# Side-chain swaps in a minibinder against an MvaI/BcnI domain protein

The target is a bacterial MvaI/BcnI restriction endonuclease domain-containing protein.

Target sequence: MPSKRKGPTGVGYTFESELNLKETNIAIPDLGGRIELKTTRSNSKSFVTLFTFNKSVWQIHPKKVIEKYGYFDENKRHCLYVTVGFETPNNQGLLLDMDRTNKNLQLKDTSGLLLGNWKMSHIIAKFLSKMGRLIVVFSDTRKKKPGMEEFFYKSAYLLENPSDDNFVVAIRKKSAYVDIRMYLRPNGSVRNHGTGFRVYEKDLELLYENKAALI

Starting binder sequence: SDVERDSEALRRKAKNPDNVGTVAYGIAVVRAELKFIKDPEERERLRREAIAAMRDAIEHLARGADPDDAQYMNHLRFARRLLENVERMRN

The predicted pose of the binder on its target:
Amino acid sequence: MPSKRKGPTGVGYTFESELNLKETNIAIPDLGGRIELKTTRSNSKSFVTLFTFNKSVWQIHPKKVIEKYGYFDENKRHCLYVTVGFETPNNQGLLLDMDRTNKNLQLKDTSGLLLGNWKMSHIIAKFLSKMGRLIVVFSDTRKKKPGMEEFFYKSAYLLENPSDDNFVVAIRKKSAYVDIRMYLRPNGSVRNHGTGFRVYEKDLELLYENKAALI
Amino acid sequence: SDVERDSEALRRKAKNPDNVGTVAYGIAVVRAELKFIKDPEERERLRREAIAAMRDAIEHLARGADPDDAQYMNHLRFARRLLENVERMRN
């Protein structure tokens, strides 16, 4: 009974479907976070969104941030939907920096103006609540015919013990990024969908101190 | 606890014939959580129950095996390797 799913999400769907495990509704365990399953292609170049962090971290009112660094979308909304990486400014002039002394992740513009600040301890606490332990399954794919892929599982690893030091390394290596996602409503108030934290799928192991082969 | 709930869910799935071949990943999930069970007898009991459920699920998957379906055979072999990993781990 082959799986007929296509693309990266097809790999994850097929494996999870056969195990009949649901990652939604899993409670946060008191014992160090929950176990997640992810499947990925061995040569994936895709990002994975790790979590959304809703705590206010703005040093300047978000409305001013949208007004200065934002743009207008197809719906004429003044918005700021951007991915921000370490040291190199994005198209909107935003970059990440690291306060290593206080272990803070900082959002800045090209002039060095501090716009936002996250404590790494809060980021790690949120990550633990979502993906404190991760089983990653690597697969190869084969096209049987146009629009139909087969998935061949080759290895699996258990990743445990995420830490703020590992997150710092992933950010500095330009493997992990921050997504800003907000816009101004017609009445001038800010709609903020929360800050997203993303990492390249191939680099998920960088976030963890322990890696154990399961196959 | 979450470990007990996850183990019970796997047992229910393994008893249902429609859950063929899906338990091997769940073996790794349950095994990774068992280390937080402090009572050694309860930990070993849950481990034995999980392994038995996984064996039953793999047996159902194997009954559906078609040697000419390379993807299916890969999934079956992968599930078997995961069970072997759980069987070798200490309590």

Every structure and outcome here is a prediction, with no measurement of binding behind it.

## Tyr72→Leu

This mutant ranks level with the starting design, which remains the incumbent. Binder position 72 is in helix 4, and neither side chain makes a lasting contact with the target. The binder moves somewhat, but the position seems to contribute little.

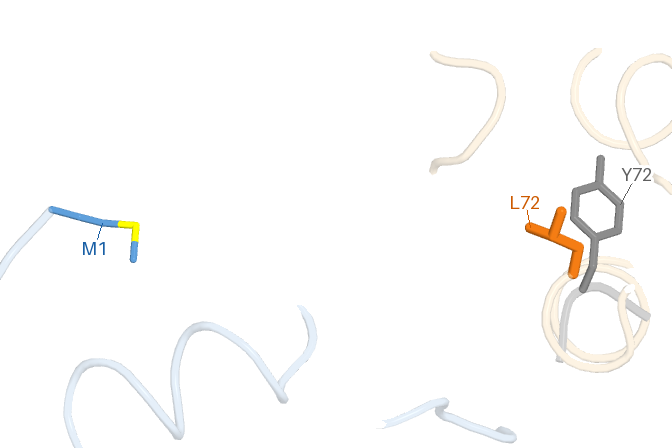
Tyr72→Leu with target Met1; in the close-ups, the old side chain is gray, the new one orange and target residues blue. Throughout, dashed lines are the polar contacts of just the one model drawn; the text follows the consensus of the predictions, so the two can differ.

## Ala28→Glu + Asp69→Thr

The pair ranks lower and is dropped. Ala28, in helix 2, only grazes target Ile135, whereas Glu28 lies against target Ala125 and Leu128 in a different binding arrangement. Thr69 removes a loop charge near the like-charged target Glu150 but finds no partner. A carboxylate may suit the nonpolar surface near position 28 poorly, though neither swap can be blamed alone.

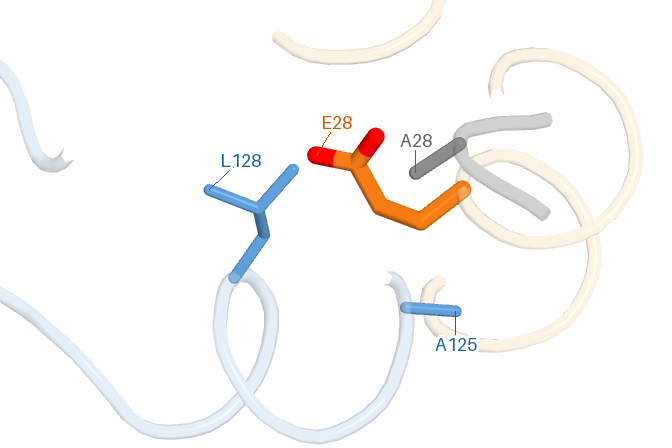
Ala28→Glu with target Ala125 and Leu128, the old binder overlaid on the new pose.

## Asn85→Val

The mutant ranks far worse. Asn85, in helix 4, rests against target Leu214 and hydrogen-bonds to its backbone; with valine, the binder cannot be placed reliably. Valine has no polar side-chain group and is a poor helix former, and either could matter.

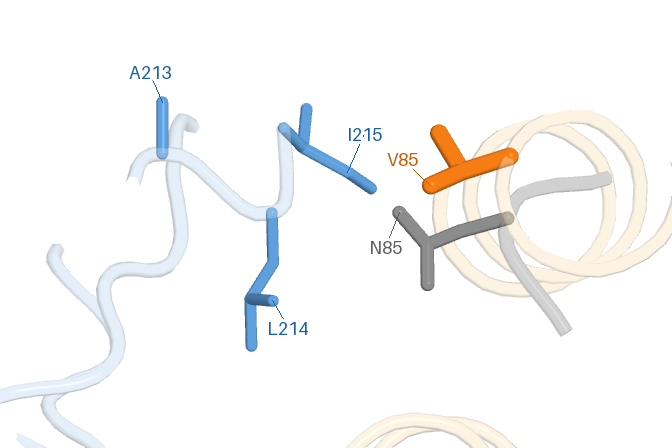
Asn85→Val with target Ala213, Leu214 and Ile215.

## Glu33→Ala + Ala70→Leu

Together these swaps rank much lower. In the incumbent, Glu33 of helix 2 touches target Ile35, and Ala70 of helix 4 sits against target Phe152. The mutant has no dependable predicted arrangement, so shortening one side chain cannot be separated from enlarging the other.

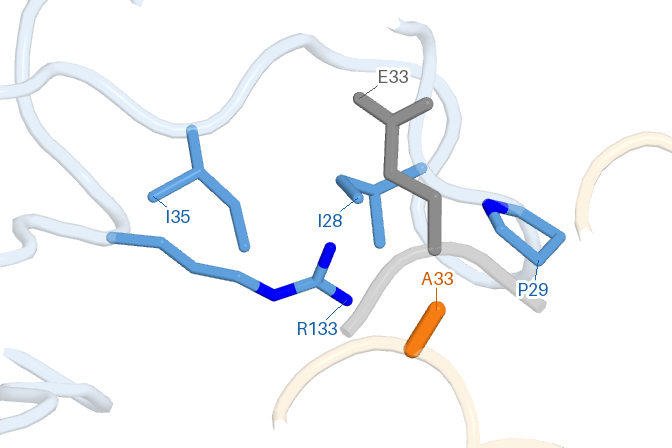
Glu33→Ala with target Ile28, Pro29, Ile35 and Arg133.

## Ala70→Met + Phe78→His

This mutant ranks far below the incumbent, and its position on the target is uncertain. Phe78, in helix 4, covers target Val137, Tyr153, Lys154, Ser155 and Ile215. A smaller, more polar histidine may fill that site poorly, or Met70 may crowd target Phe152.

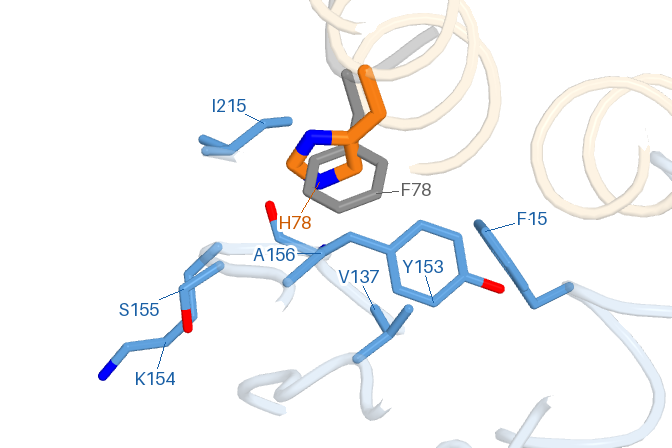
Phe78→His with target Val137, Tyr153, Lys154, Ser155 and Ile215, the mutant overlaid on the earlier pose.

## Tyr25→Phe + Asn85→Ser

The combination ranks far worse, with no trustworthy model of the complex. Tyr25, in helix 2, lies against target Leu19 and Leu21, and phenylalanine keeps its ring without the hydroxyl. Serine may be too short to replace Asn85's hydrogen bond to the target Leu214 backbone. That would fit the valine result, but does not clear Phe25.

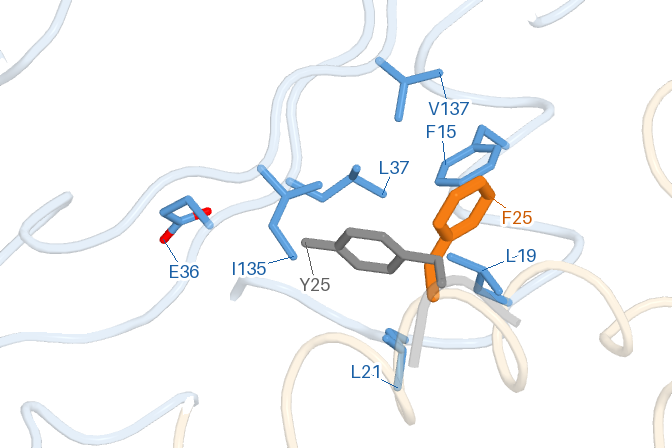
Tyr25→Phe with target Leu19, Leu21 and Leu37, the mutant overlaid on the earlier pose.

## Asn74→His

Histidine here ranks much worse. Asn74, in helix 4, leans on target Phe152 and hydrogen-bonds to the Tyr153 backbone, while the mutant finds no convincing placement. Histidine can form hydrogen bonds too, but its bulkier ring probably cannot match the amide's geometry against this strand.

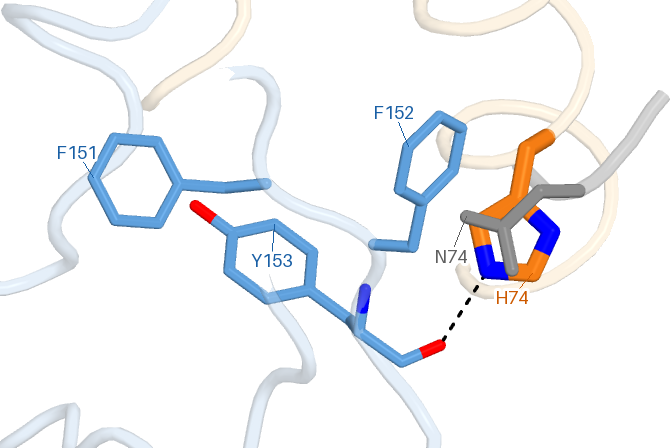
Asn74→His with target Phe151, Phe152 and Tyr153.

## His75→Ile

The swap ranks lower, so the starting design is still the incumbent. His75, in helix 4, touches target Tyr153 and hydrogen-bonds to the Phe151 backbone; isoleucine keeps only the Tyr153 contact.

As the binder moves, its Lys35 loses a salt bridge to target Glu160. Binder Val29 reaches target Leu31, and binder Arg31 hydrogen-bonds to the target Ala213 backbone, but these gains apparently do not cover the losses.

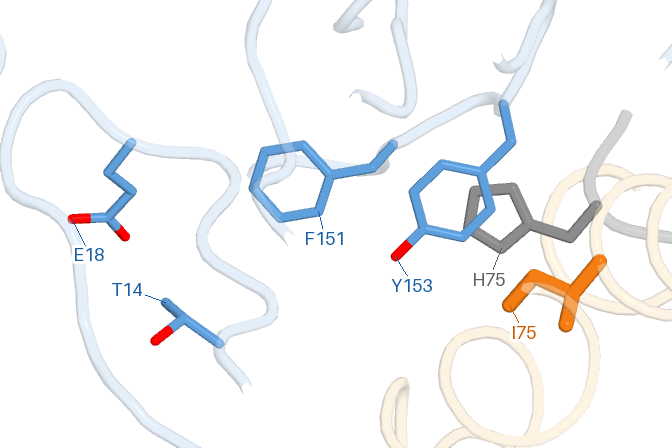
His75→Ile with target Phe151 and Tyr153.

## Glu33→Gln

This mutant ranks better and becomes the incumbent. Glu33 touches target Ile35, whereas Gln33 has no persistent partner. The binder resettles, bringing its Ala32 against target Leu158 and taking its Phe78 off target Lys154.

Glutamine keeps glutamate's size and polarity without the charge. Removing a charge beside a hydrophobic residue may help, though the benefit appears indirect.

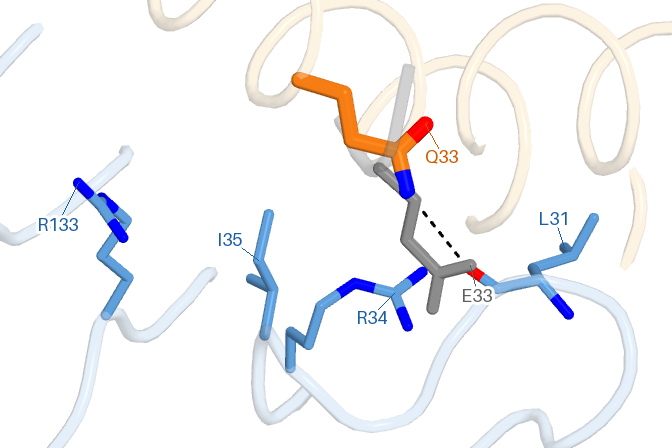
Glu33→Gln with target Leu31, Arg34, Ile35 and Arg133.

## Gln33→Met

The mutant ranks far lower than the new incumbent. Where glutamine has no regular contact, methionine meets target Tyr153, Lys154 and Ile215 in a displaced binder. Binder Lys35 loses its salt bridge to target Glu160, Ala70 leaves target Phe152, and Asp69 moves away from target Glu150. A swap can gain contacts of its own while apparently upsetting the wider fit.

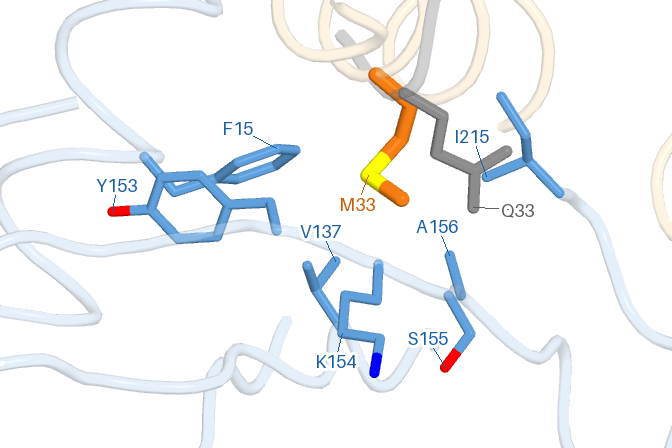
Gln33→Met with target Tyr153, Lys154 and Ile215, the old binder overlaid on the new pose.

## Val29→Leu

This small enlargement ranks far worse. Val29, in helix 2, only brushes target Ile35 and Ile135. Leucine makes no consistent contact, and the binder docks differently. Its shape may fit poorly here, but the contacts do not explain so large a drop.

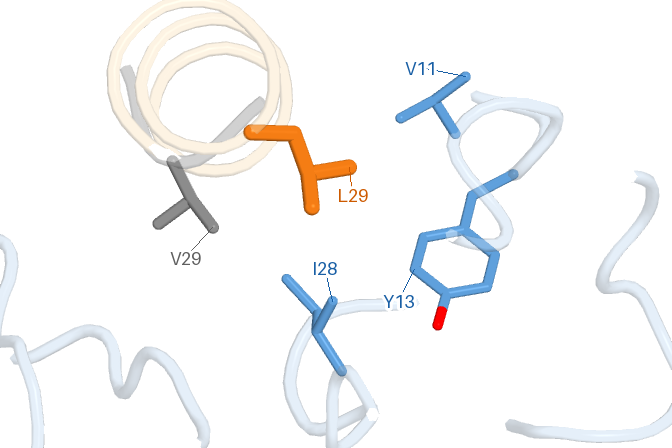
Val29→Leu with target Val11, Tyr13 and Ile28, the old binder overlaid on the new pose.

## Gln33→Leu

Leucine ranks lower, and Gln33 stays. Neither side chain holds a contact with the target. With the binder slightly repositioned, its Gln71 reaches target Phe151 and Phe78 regains target Lys154, but Ala32 loses target Leu158.

Since methionine and leucine both trail glutamine, removing the charge is probably only part of the story. Position 33 seems to prefer a residue that is neutral and also polar.

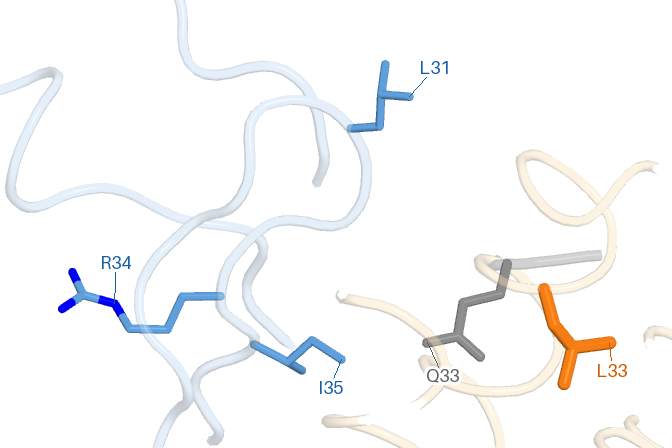
Gln33→Leu with target Leu31, Arg34 and Ile35.

## Ala9→Val + Gly26→Ala

The pair ranks about the same and is not kept. In helix 1, Val9 turns alanine's glancing contact with target Asp30 and Leu31 into a fuller one. In helix 2, Ala26 rests on target Leu31, where glycine only skims it and Ile28. The added packing against this target loop brings no net predicted gain.

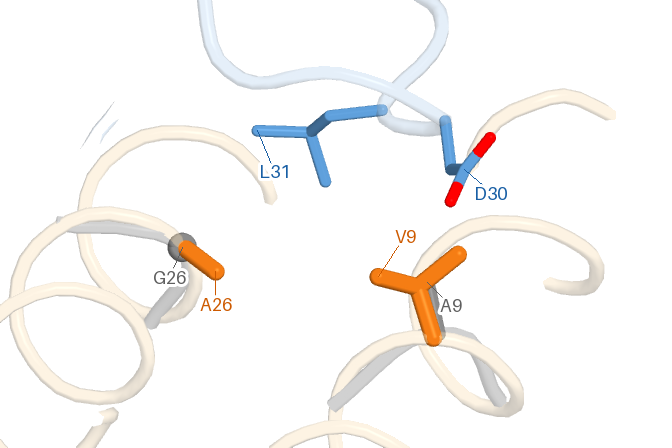
Ala9→Val + Gly26→Ala with target Asp30 and Leu31.

## Arg31→Phe + Phe36→Leu

This mutant ranks higher and takes over as the incumbent. Both helix 2 positions keep their partners: binder residue 31 lies against target Leu214, and residue 36 against target Arg133. Phenylalanine plausibly suits a leucine neighbour better than charged arginine does, and the smaller Leu36 may let the helix reseat, but the credit belongs to the pair.

Binder Lys35 trades its salt bridge with target Glu160 for contact with Leu214. Binder Gln71 now touches target Phe151, and Asn74 hydrogen-bonds to that residue's backbone. Meanwhile, binder Asp69 and Ala70 draw away from target Glu150 and Phe152, respectively.

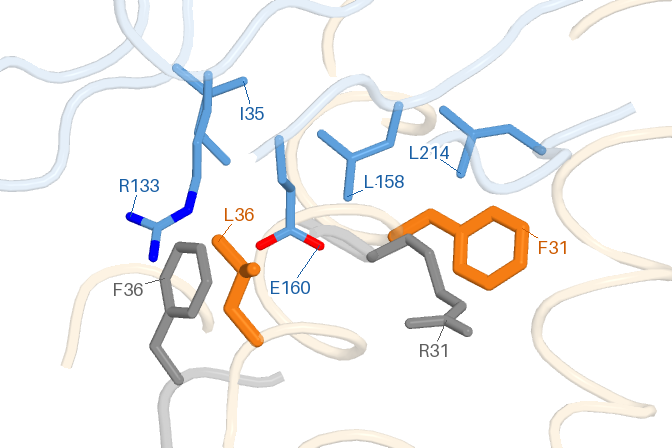
Arg31→Phe + Phe36→Leu with target Ile35, Arg133, Leu158, Glu160 and Leu214.

## Tyr25→Leu

The swap ranks better and is carried forward. In the incumbent it replaces, Tyr25 lies against target Leu37, Thr39 and Tyr153, hydrogen-bonding to the last. Leucine gives up that bond, keeps all three neighbours and adds target Val137, suggesting that a compact aliphatic side chain fits this largely hydrophobic patch more closely.

Helix 4 also adjusts. Binder Ala70 returns to target Phe152, and His75 switches its hydrogen bond from target Tyr153 to the Phe151 backbone, which Asn74 releases. Binder Phe78 loses target Ala156, and Asp69 again approaches target Glu150.

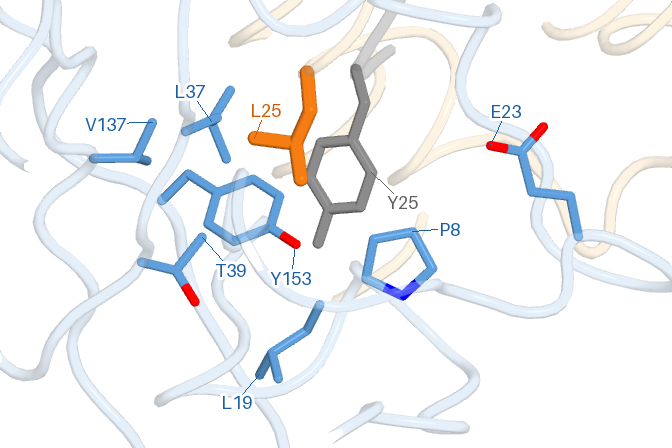
Tyr25→Leu with target Leu37, Thr39, Val137 and Tyr153.

## Arg5→Lys

The ranking is essentially unchanged, and the incumbent keeps Arg5. This helix 1 arginine hydrogen-bonds to the target Asp30 backbone, while lysine finds no stable partner. The binder shifts, losing the salt bridge from its Asp2 to target Arg34 and the contacts of its Thr22 and Val29 with target Ile28 and Leu31, respectively. These interactions appear dispensable.

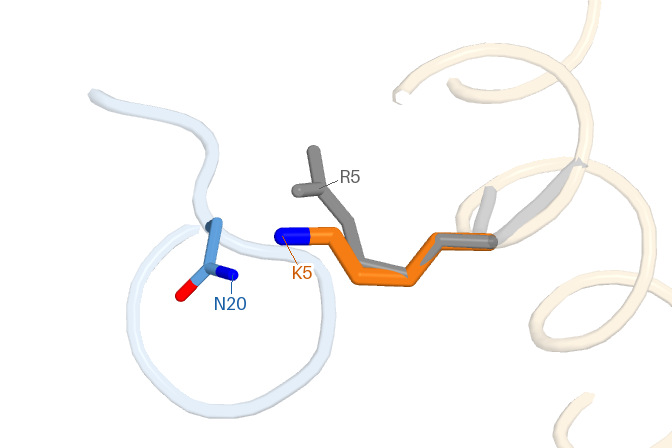
Arg5→Lys with target Asn20, the old binder overlaid on the new pose.

## Val29→Phe

This mutant ranks on a par with the incumbent and is not adopted. Val29 now contacts target Leu31 and Ile135; phenylalanine keeps Ile135 and exchanges Leu31 for Ile35 and Leu37. Binder Ala24 gains target Tyr153 as Thr22 loses target Ile28, perhaps an even trade.

Bulk alone is therefore unlikely to explain the Leu29 result, although that swap was made in an earlier incumbent.

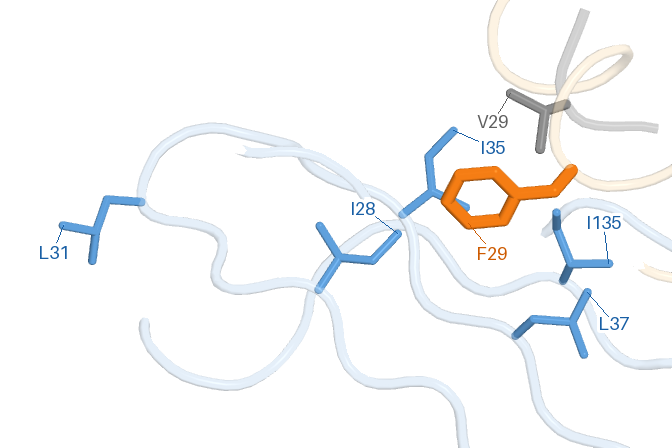
Val29→Phe with target Ile28, Leu31, Ile35, Leu37 and Ile135.

## The final design

The best design carries Tyr25→Leu + Arg31→Phe + Glu33→Gln + Phe36→Leu, all in helix 2. It ranks far better than the start, and its interface is predicted with confidence.

Final binder sequence: SDVERDSEALRRKAKNPDNVGTVALGIAVVFAQLKLIKDPEERERLRREAIAAMRDAIEHLARGADPDDAQYMNHLRFARRLLENVERMRN

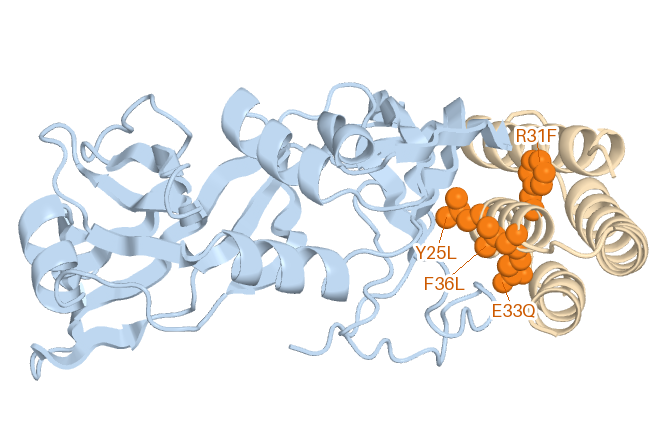
The final complex, with the target pale blue, the binder pale orange and the side chains that differ from the start as orange spheres.

## What the predictions favor against this target

On binder helix 4, the predictions favor polar side chains that can hydrogen-bond to the target's backbone: Asn74 to Tyr153, His75 to Phe151 and Asn85 to Leu214. Single swaps at each rank worse. Binder Gln71 also bonds to the Phe151 backbone, though it is not varied. Between these anchors, aromatic Phe78 covers the site around target Val137, Tyr153 and Ile215, and small Ala70 sits against target Phe152. Both look worth keeping, but the evidence comes only from paired swaps.

On binder helix 2, they favor well-fitted hydrophobic side chains. Leu25 meets target Leu37, Thr39, Val137 and Tyr153, while Phe31 and Leu36, supported as a pair, meet target Leu214 and Arg133. Position 29 accepts valine or phenylalanine near target Ile135, and position 33 does best with neutral, polar glutamine.

The choices to avoid are methionine, leucine or glutamate at binder position 33, leucine at 29, and replacements that disrupt helix 4's hydrogen bonds to the target backbone. Extra packing against the target's Asp30 and Leu31 loop offers little predicted benefit.